The binder covered a loop-rich surface of tRNA (uridine-5-oxyacetic acid methyl ester) 34 synthase from Salinispira pacifica, where nonpolar patches lay among charged and polar side chains. All structures and binding outcomes described here were computed by a predictive model rather than measured.

Target sequence: MIKRSVPGYADIIDMIGLFARHYVQHGSNCYDLGASLGAATLAMRRNINVDGVTIHAVDNSADMLKRCGENIQWDQSRTQVELLLGDVEDIQMTDASMVVLNFTLQFIPAKRRQRIVDRIFKALRPGGVCIISEKLVFPQREGQQEVLTHMHLDFKRMQGYSDLEISQKRQSLENVLVSNSSDEIIGMFDNAGFSRSFQWFQYLSFASFFAAKATTHA

Starting minibinder, 67 residues: MDILERMTKKDRHQLMSFTKFLMEFPGYELDDLPKVDMEEFSEEDRKYWEPIYEKLKKKYPELFKNS

The binder met this surface with its N-terminal loop, two helices, the loop between them and its C-terminal tail. Every replacement was made in the binder, and each mutant was built on and compared with the running best, initially the starting design.

## Mutant 1: E5→R + D31→L

Binder loop residues E5 and D31 formed salt bridges with target K111 and K135, respectively, and D31 also hydrogen-bonded to target S172. Owing to the two replacements, the modelled complex weakened, and the starting design was retained. R5 put a positive charge near target K111, while L31 lay against target L173, E174 and L177. Losing either salt bridge could have been responsible.

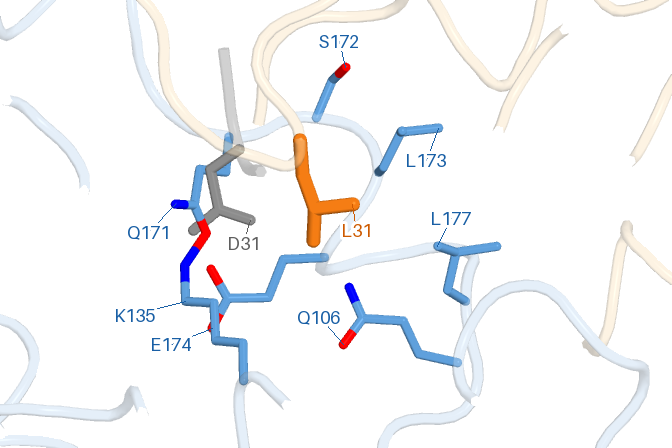
D31→L near target K135, S172 and L173, with the old side chain gray, the new one orange and target residues blue. The close-ups each come from a single predicted structure, whose polar contacts are dashed; the text goes by what most predictions agree on, which may be fewer bonds.

## Mutant 2: K35→H

K35, in the binder's connecting loop, touched target Q168 and K169 and hydrogen-bonded to the Q168 backbone. Once histidine was substituted, the binder was predicted to bind more tightly, and this mutant became the running best. H35 hydrogen-bonded to target Q168 and the E165 backbone. Histidine is mostly uncharged, so reduced repulsion from target K169 may have helped.

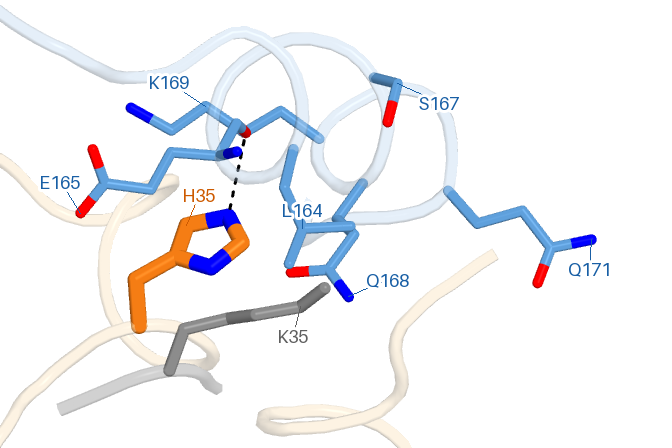
K35→H beside target E165, Q168 and K169.

## Mutant 3: E24→R

E24, in binder helix 1, rested against target Y9 and hydrogen-bonded to it. The replacement was evaluated for its effect on binding, and the prediction was unfavorable. R24 touched target L37 instead, while binder H13 and S17 lost hydrogen bonds to target D87 and D59. The longer, oppositely charged side chain may have disturbed the seating of the helix.

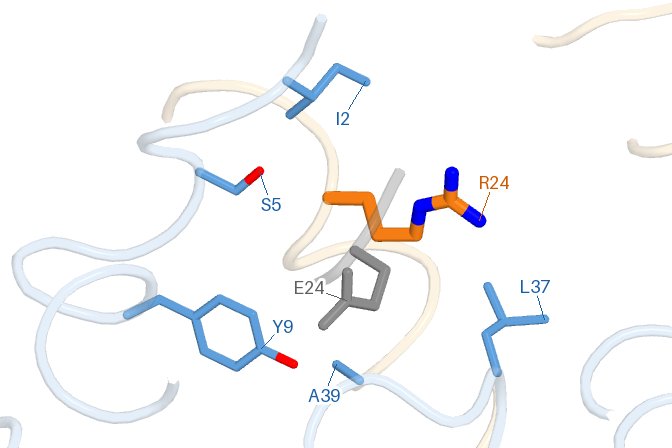
E24→R with target Y9, L37 and A39.

## Mutant 4: E5→S + Y28→S + E44→L

Binder E5 contacted target P109 and K111, loop residue Y28 leaned on target Y161, and E44 in helix 2 grazed target R67. With these replacements, the computed complex weakened greatly. Both serines made only marginal contact, and L44 made none that persisted. Serine was probably too short to preserve the loop contacts, although the individual effects were not separated.

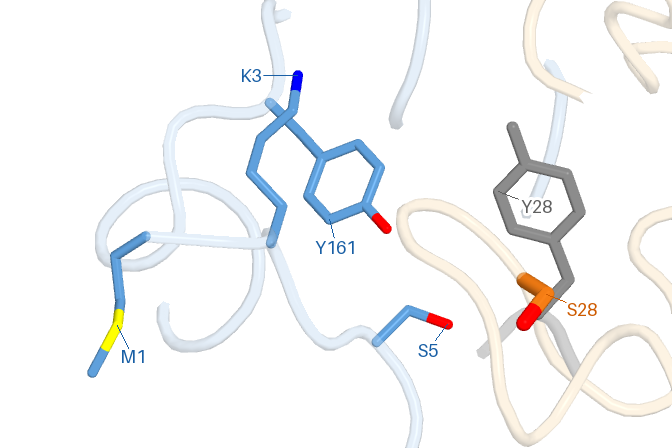
Y28→S near target K3, S5 and Y161.

## Mutant 5: D2→W

D2, in the binder's N-terminal loop, touched target V178 and hydrogen-bonded to the target A110 backbone. With tryptophan in place, the binder was expected to bind about as before, and the running best stood. W2 lay against target N175 and V178. This packing may have offset the loss of hydrogen bonds, or those bonds contributed little.

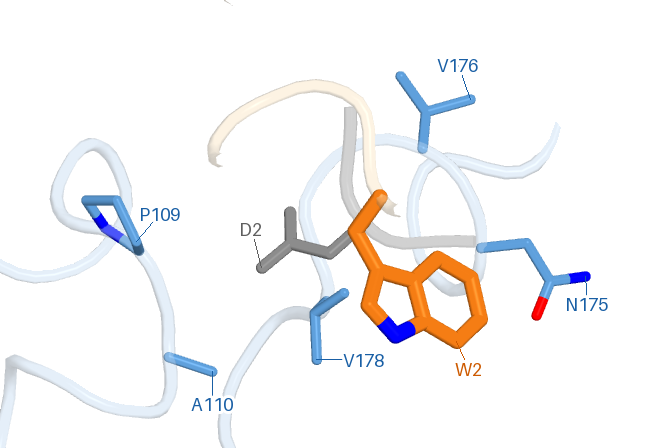
D2→W beside target A110, N175 and V178.

## Mutant 6: L4→R + E29→Q + L30→D

In the binder's loops, L4 nestled against target F107, P109 and L177, E29 formed salt bridges with target K135 and K156, and L30 touched target L177. The predicted effect on binding was strongly unfavorable. R4 reached the target Q106 backbone but sat near target R113. Q29 lost the salt bridges, while D30 paired with target K156. Placing charges at two nonpolar positions probably added to the cost of neutralizing E29.

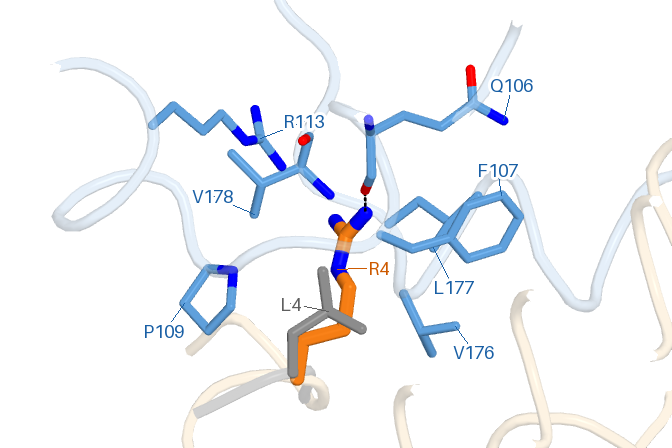
L4→R among target Q106, F107, R113 and L177.

## Mutant 7: H35→E + S67→R

Binder H35 hydrogen-bonded to target E165 and Q168, and the terminal S67 brushed target Q168, R170 and Q171. After both replacements, the modelled complex held about as well as before, and neither was kept. E35 had no lasting contact, and R67 only skimmed target Q171. The histidine's hydrogen bonds thus appeared dispensable, suggesting that the earlier gain came from removing lysine.

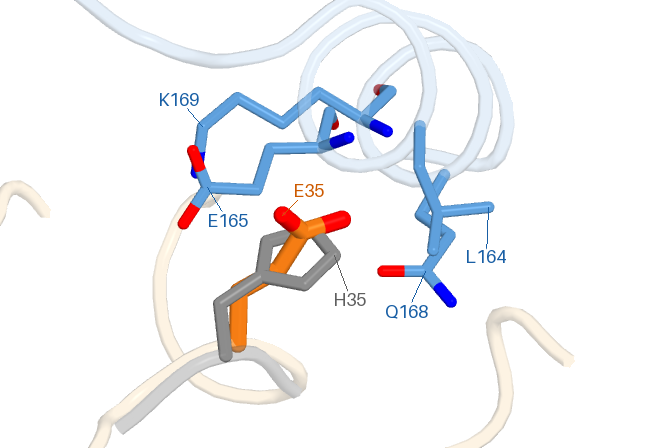
H35→E near target E165, Q168 and K169.

## Mutant 8: K20→M

K20, in binder helix 1, hydrogen-bonded to target T104 and the backbone of target G34 and N102. Once methionine was introduced, predicted binding remained similar, and lysine was retained. M20 fitted against target S36, N102, F103 and T104. Packing by a similarly long, flexible side chain apparently compensated for the polar contacts.

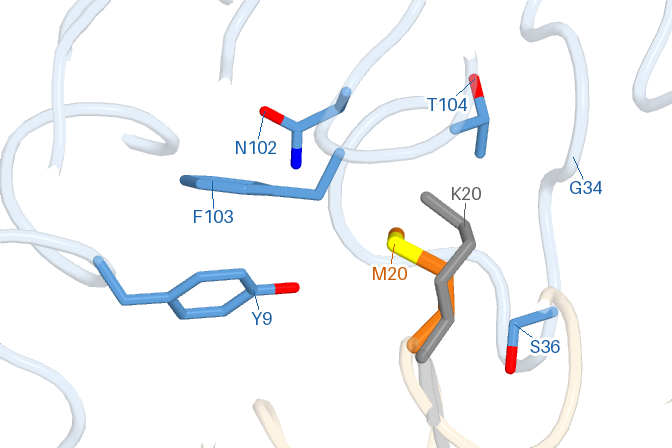
K20→M among target G34, S36, N102 and T104.

## Mutant 9: L4→Y + Y28→E

Binder L4 contacted target F107, P109 and L177, and binder Y28 contacted target Y161. The pair was assessed for binding, and the computed verdict was neutral, leaving the running best unchanged. Y4 kept the leucine's partners, and E28 both touched and hydrogen-bonded to target Y161. Preserving these contacts likely explained the tolerance.

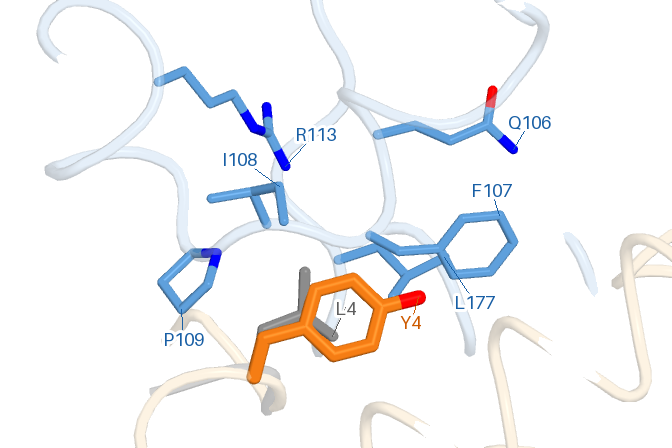
L4→Y with target F107, P109 and L177.

## Mutant 10: I3→L + H35→E + E40→K

Among these binder loop residues, I3 lay against target V176 and L177, H35 engaged target E165, Q168 and K169, and E40 had no stable partner. Owing to the combined replacements, the predicted complex weakened. L3 preserved the isoleucine's contacts, E35 touched only target Q168, and K40 approached target K3. Because E35 had been tolerated earlier, repulsion between the lysines was a plausible cause.

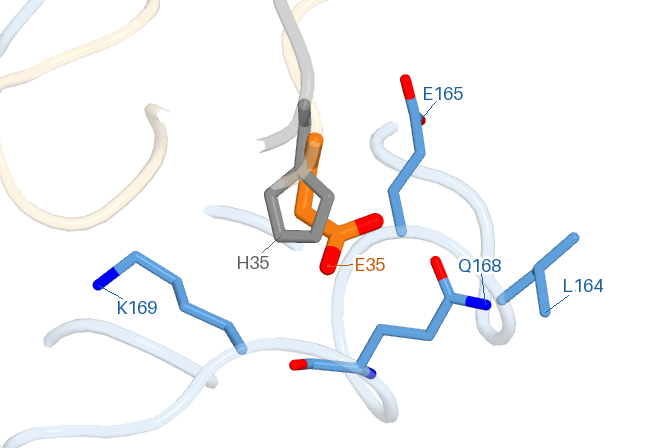
H35→E alongside target L164, E165 and Q168.

## Mutant 11: D2→L + L4→M + D32→Y

Binder D2 contacted target A110 and V178, and binder L4 touched target F107, P109 and L177. D32, in the connecting loop, hydrogen-bonded to target S5 and Y161 and paired with target K156. Once all three were replaced, the binder was predicted to bind far more loosely. L2 scarcely reached target V178, M4 lost target P109, and Y32 touched only target K169. Since positions 2 and 4 had accepted other hydrophobic residues, loss of the aspartate's polar network at 32 seemed the likeliest cause.

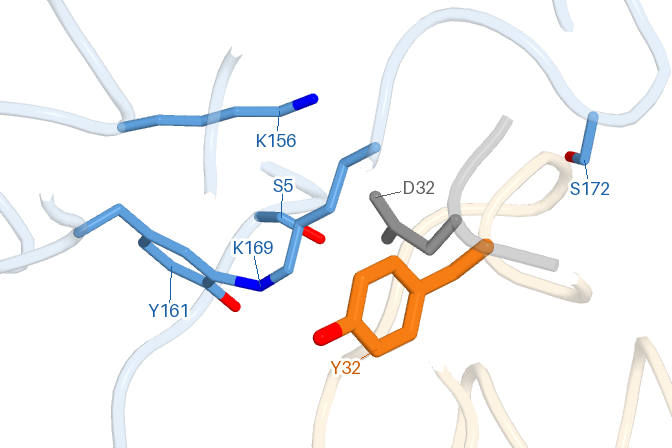
D32→Y near target S5, K156, Y161 and K169.

## Mutant 12: L15→D + M23→V

In binder helix 1, L15 rested on target F107, and M23 reached target V6, Y9 and F103. When the pair was evaluated, the binding prediction was strongly unfavorable. D15 made no sustained contact, and V23 retained only target Y9. Both probably removed useful hydrophobic packing, and both residues are also poorer helix formers than those they replaced.

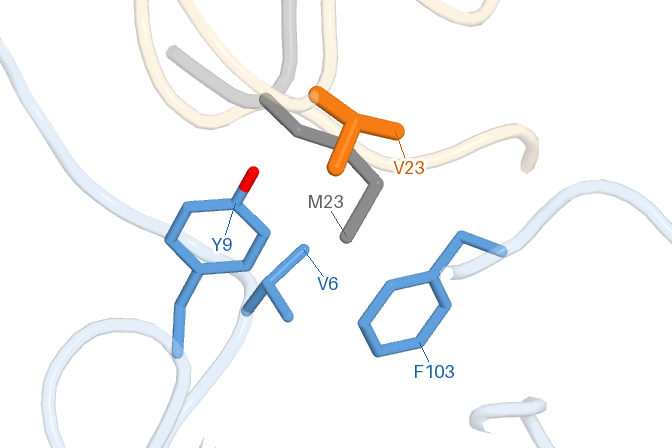
M23→V with target V6, Y9 and F103.

## Mutant 13: H13→R + F25→M + P26→F

Along binder helix 1, H13 contacted target N60 and D87, F25 had no consistent partner, and P26 grazed target I2, K3 and R4. Owing to these replacements, the modelled complex strengthened, and all three joined H35 in the running best. R13 formed a salt bridge with target D87, M25 reached target L37, and F26 remained peripheral. The charge pairing or the added packing may have helped, but neither was tested alone.

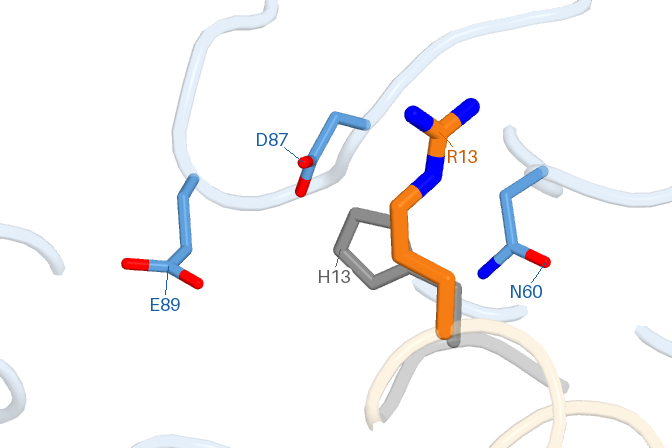
H13→R beside target N60, D87 and E89.

## Mutant 14: D2→S + K20→D + Y28→D

Binder D2 contacted target A110 and V178, K20 hydrogen-bonded to target G34, N102, F103 and T104, and Y28 leaned on target Y161. With the three replacements installed, the binder was expected to bind more loosely. S2 and D20 made only faint contacts, while D28 hydrogen-bonded to target Y161. Unlike methionine, aspartate at position 20 was probably too short to fill the site, and it could not donate the lysine's hydrogen bonds. The other replacements may also have contributed.

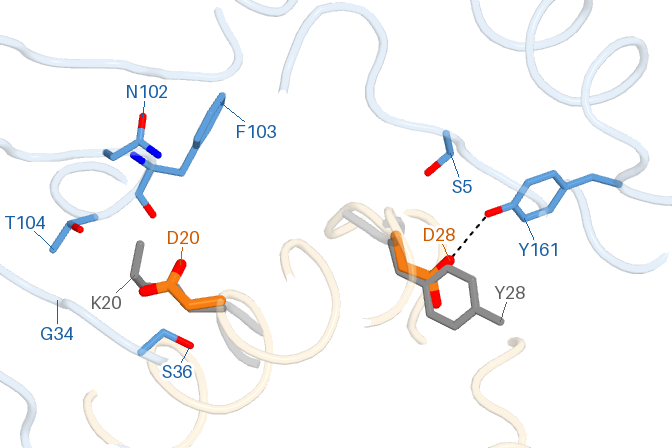
K20→D + Y28→D with target G34, N102, T104 and Y161.

## Mutant 15: I3→L + T19→G

Binder I3 touched target V176 and L177, sharing a backbone hydrogen bond with the former, and T19 in helix 1 touched target F107. The pair was evaluated for binding, and the prediction was favorable, making it the running best. L3 kept the bond and packing with target V176, G19 hardly contacted target F107, and binder L4 gained contact with target I108. The contacts did not clearly explain the improvement.

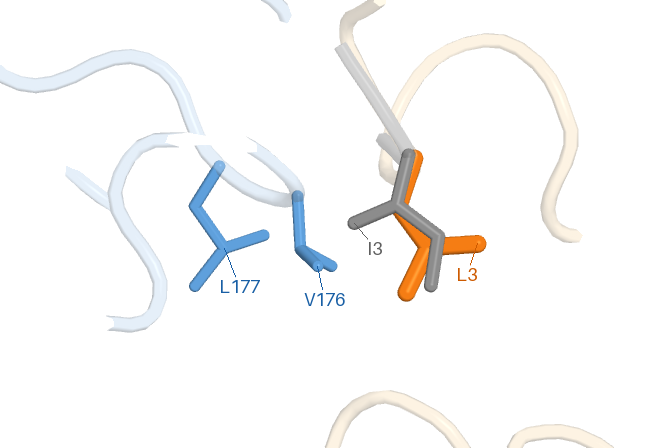
I3→L next to target V176 and L177.

## Mutant 16: M16→E + L63→Y + N66→K

M16, in binder helix 1, lay against target T104 and F107, while tail residues L63 and N66 touched target L177 and Q168, respectively. As a result of the replacements, the computed complex weakened greatly. E16 kept target F107 but exchanged T104 for a hydrogen bond to target N60. Y63 shifted to target V176, and K66 lost regular contact. Partly burying a carboxylate beside an aromatic ring was probably costly, though the tail changes could have shared responsibility.

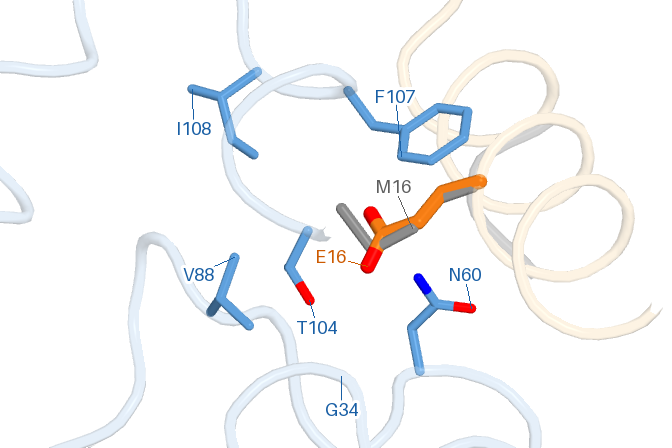
M16→E among target N60, T104 and F107.

## Mutant 17: H35→N + Y48→H

Binder H35 now touched only target E165, while Y48 in helix 2 hydrogen-bonded to target S61 and rested on target D63. Once both were replaced, the binder was predicted to bind much as before, and the running best stood. N35 stayed against target E165, and H48 hydrogen-bonded to target D63. One polar contact apparently substituted for another.

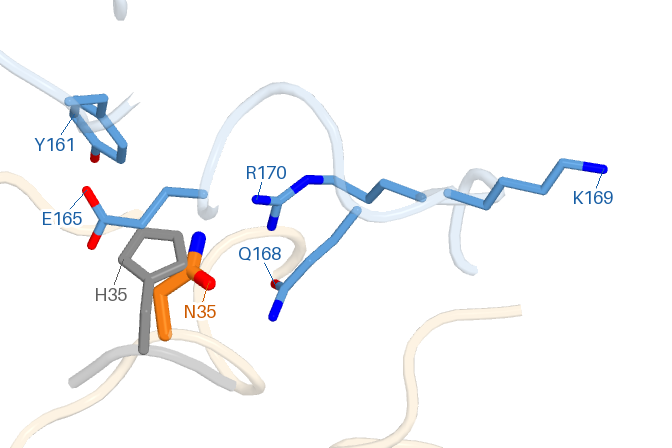
H35→N near target E165, Q168 and K169.

## The best design and the target's preferences

The best design overall was mutant 15, carrying I3→L + H13→R + T19→G + F25→M + P26→F + K35→H. It was predicted to bind far better than the starting design, and its interface was modelled with confidence.

Final sequence: MDLLERMTKKDRRQLMSFGKFLMEMFGYELDDLPHVDMEEFSEEDRKYWEPIYEKLKKKYPELFKNS

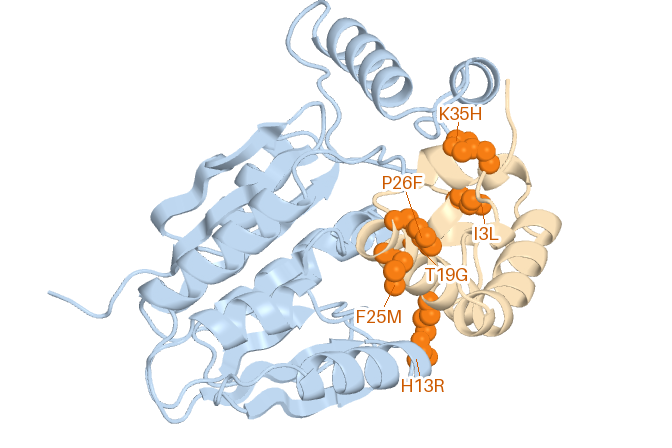
The whole final complex, with the target pale blue, the binder pale orange and side chains that differ from the start as orange spheres.

The predictions favored a hydrophobic center, with binder L4, L15, M16 and L30 around target F107, and a long nonpolar side chain at binder position 23 reaching target V6, Y9 and F103. Tyrosine was tolerated at position 4, but every mutant that put a charge at 4, 15, 16 or 30 fared far worse. Those mutants combined several replacements, so the individual assignments remained inferences.

Around this center, the predictions favored acidic binder residues at 5, 29, 31 and 32, facing target K111, K135 and K156. Arginine at 13, near target D87, and methionine at 25, against target L37, belonged to one favorable combination, and leucine at 3 with glycine at 19 formed another. Position 20 suited a long side chain, either lysine or methionine. At 35, histidine outperformed lysine, and glutamate or asparagine appeared able to replace it. The changes to avoid, by these predictions, were charges in the hydrophobic center, short side chains at 20 and 23, arginine at 24, loss of the acidic salt-bridge partners, and positive charges beside the target's lysines.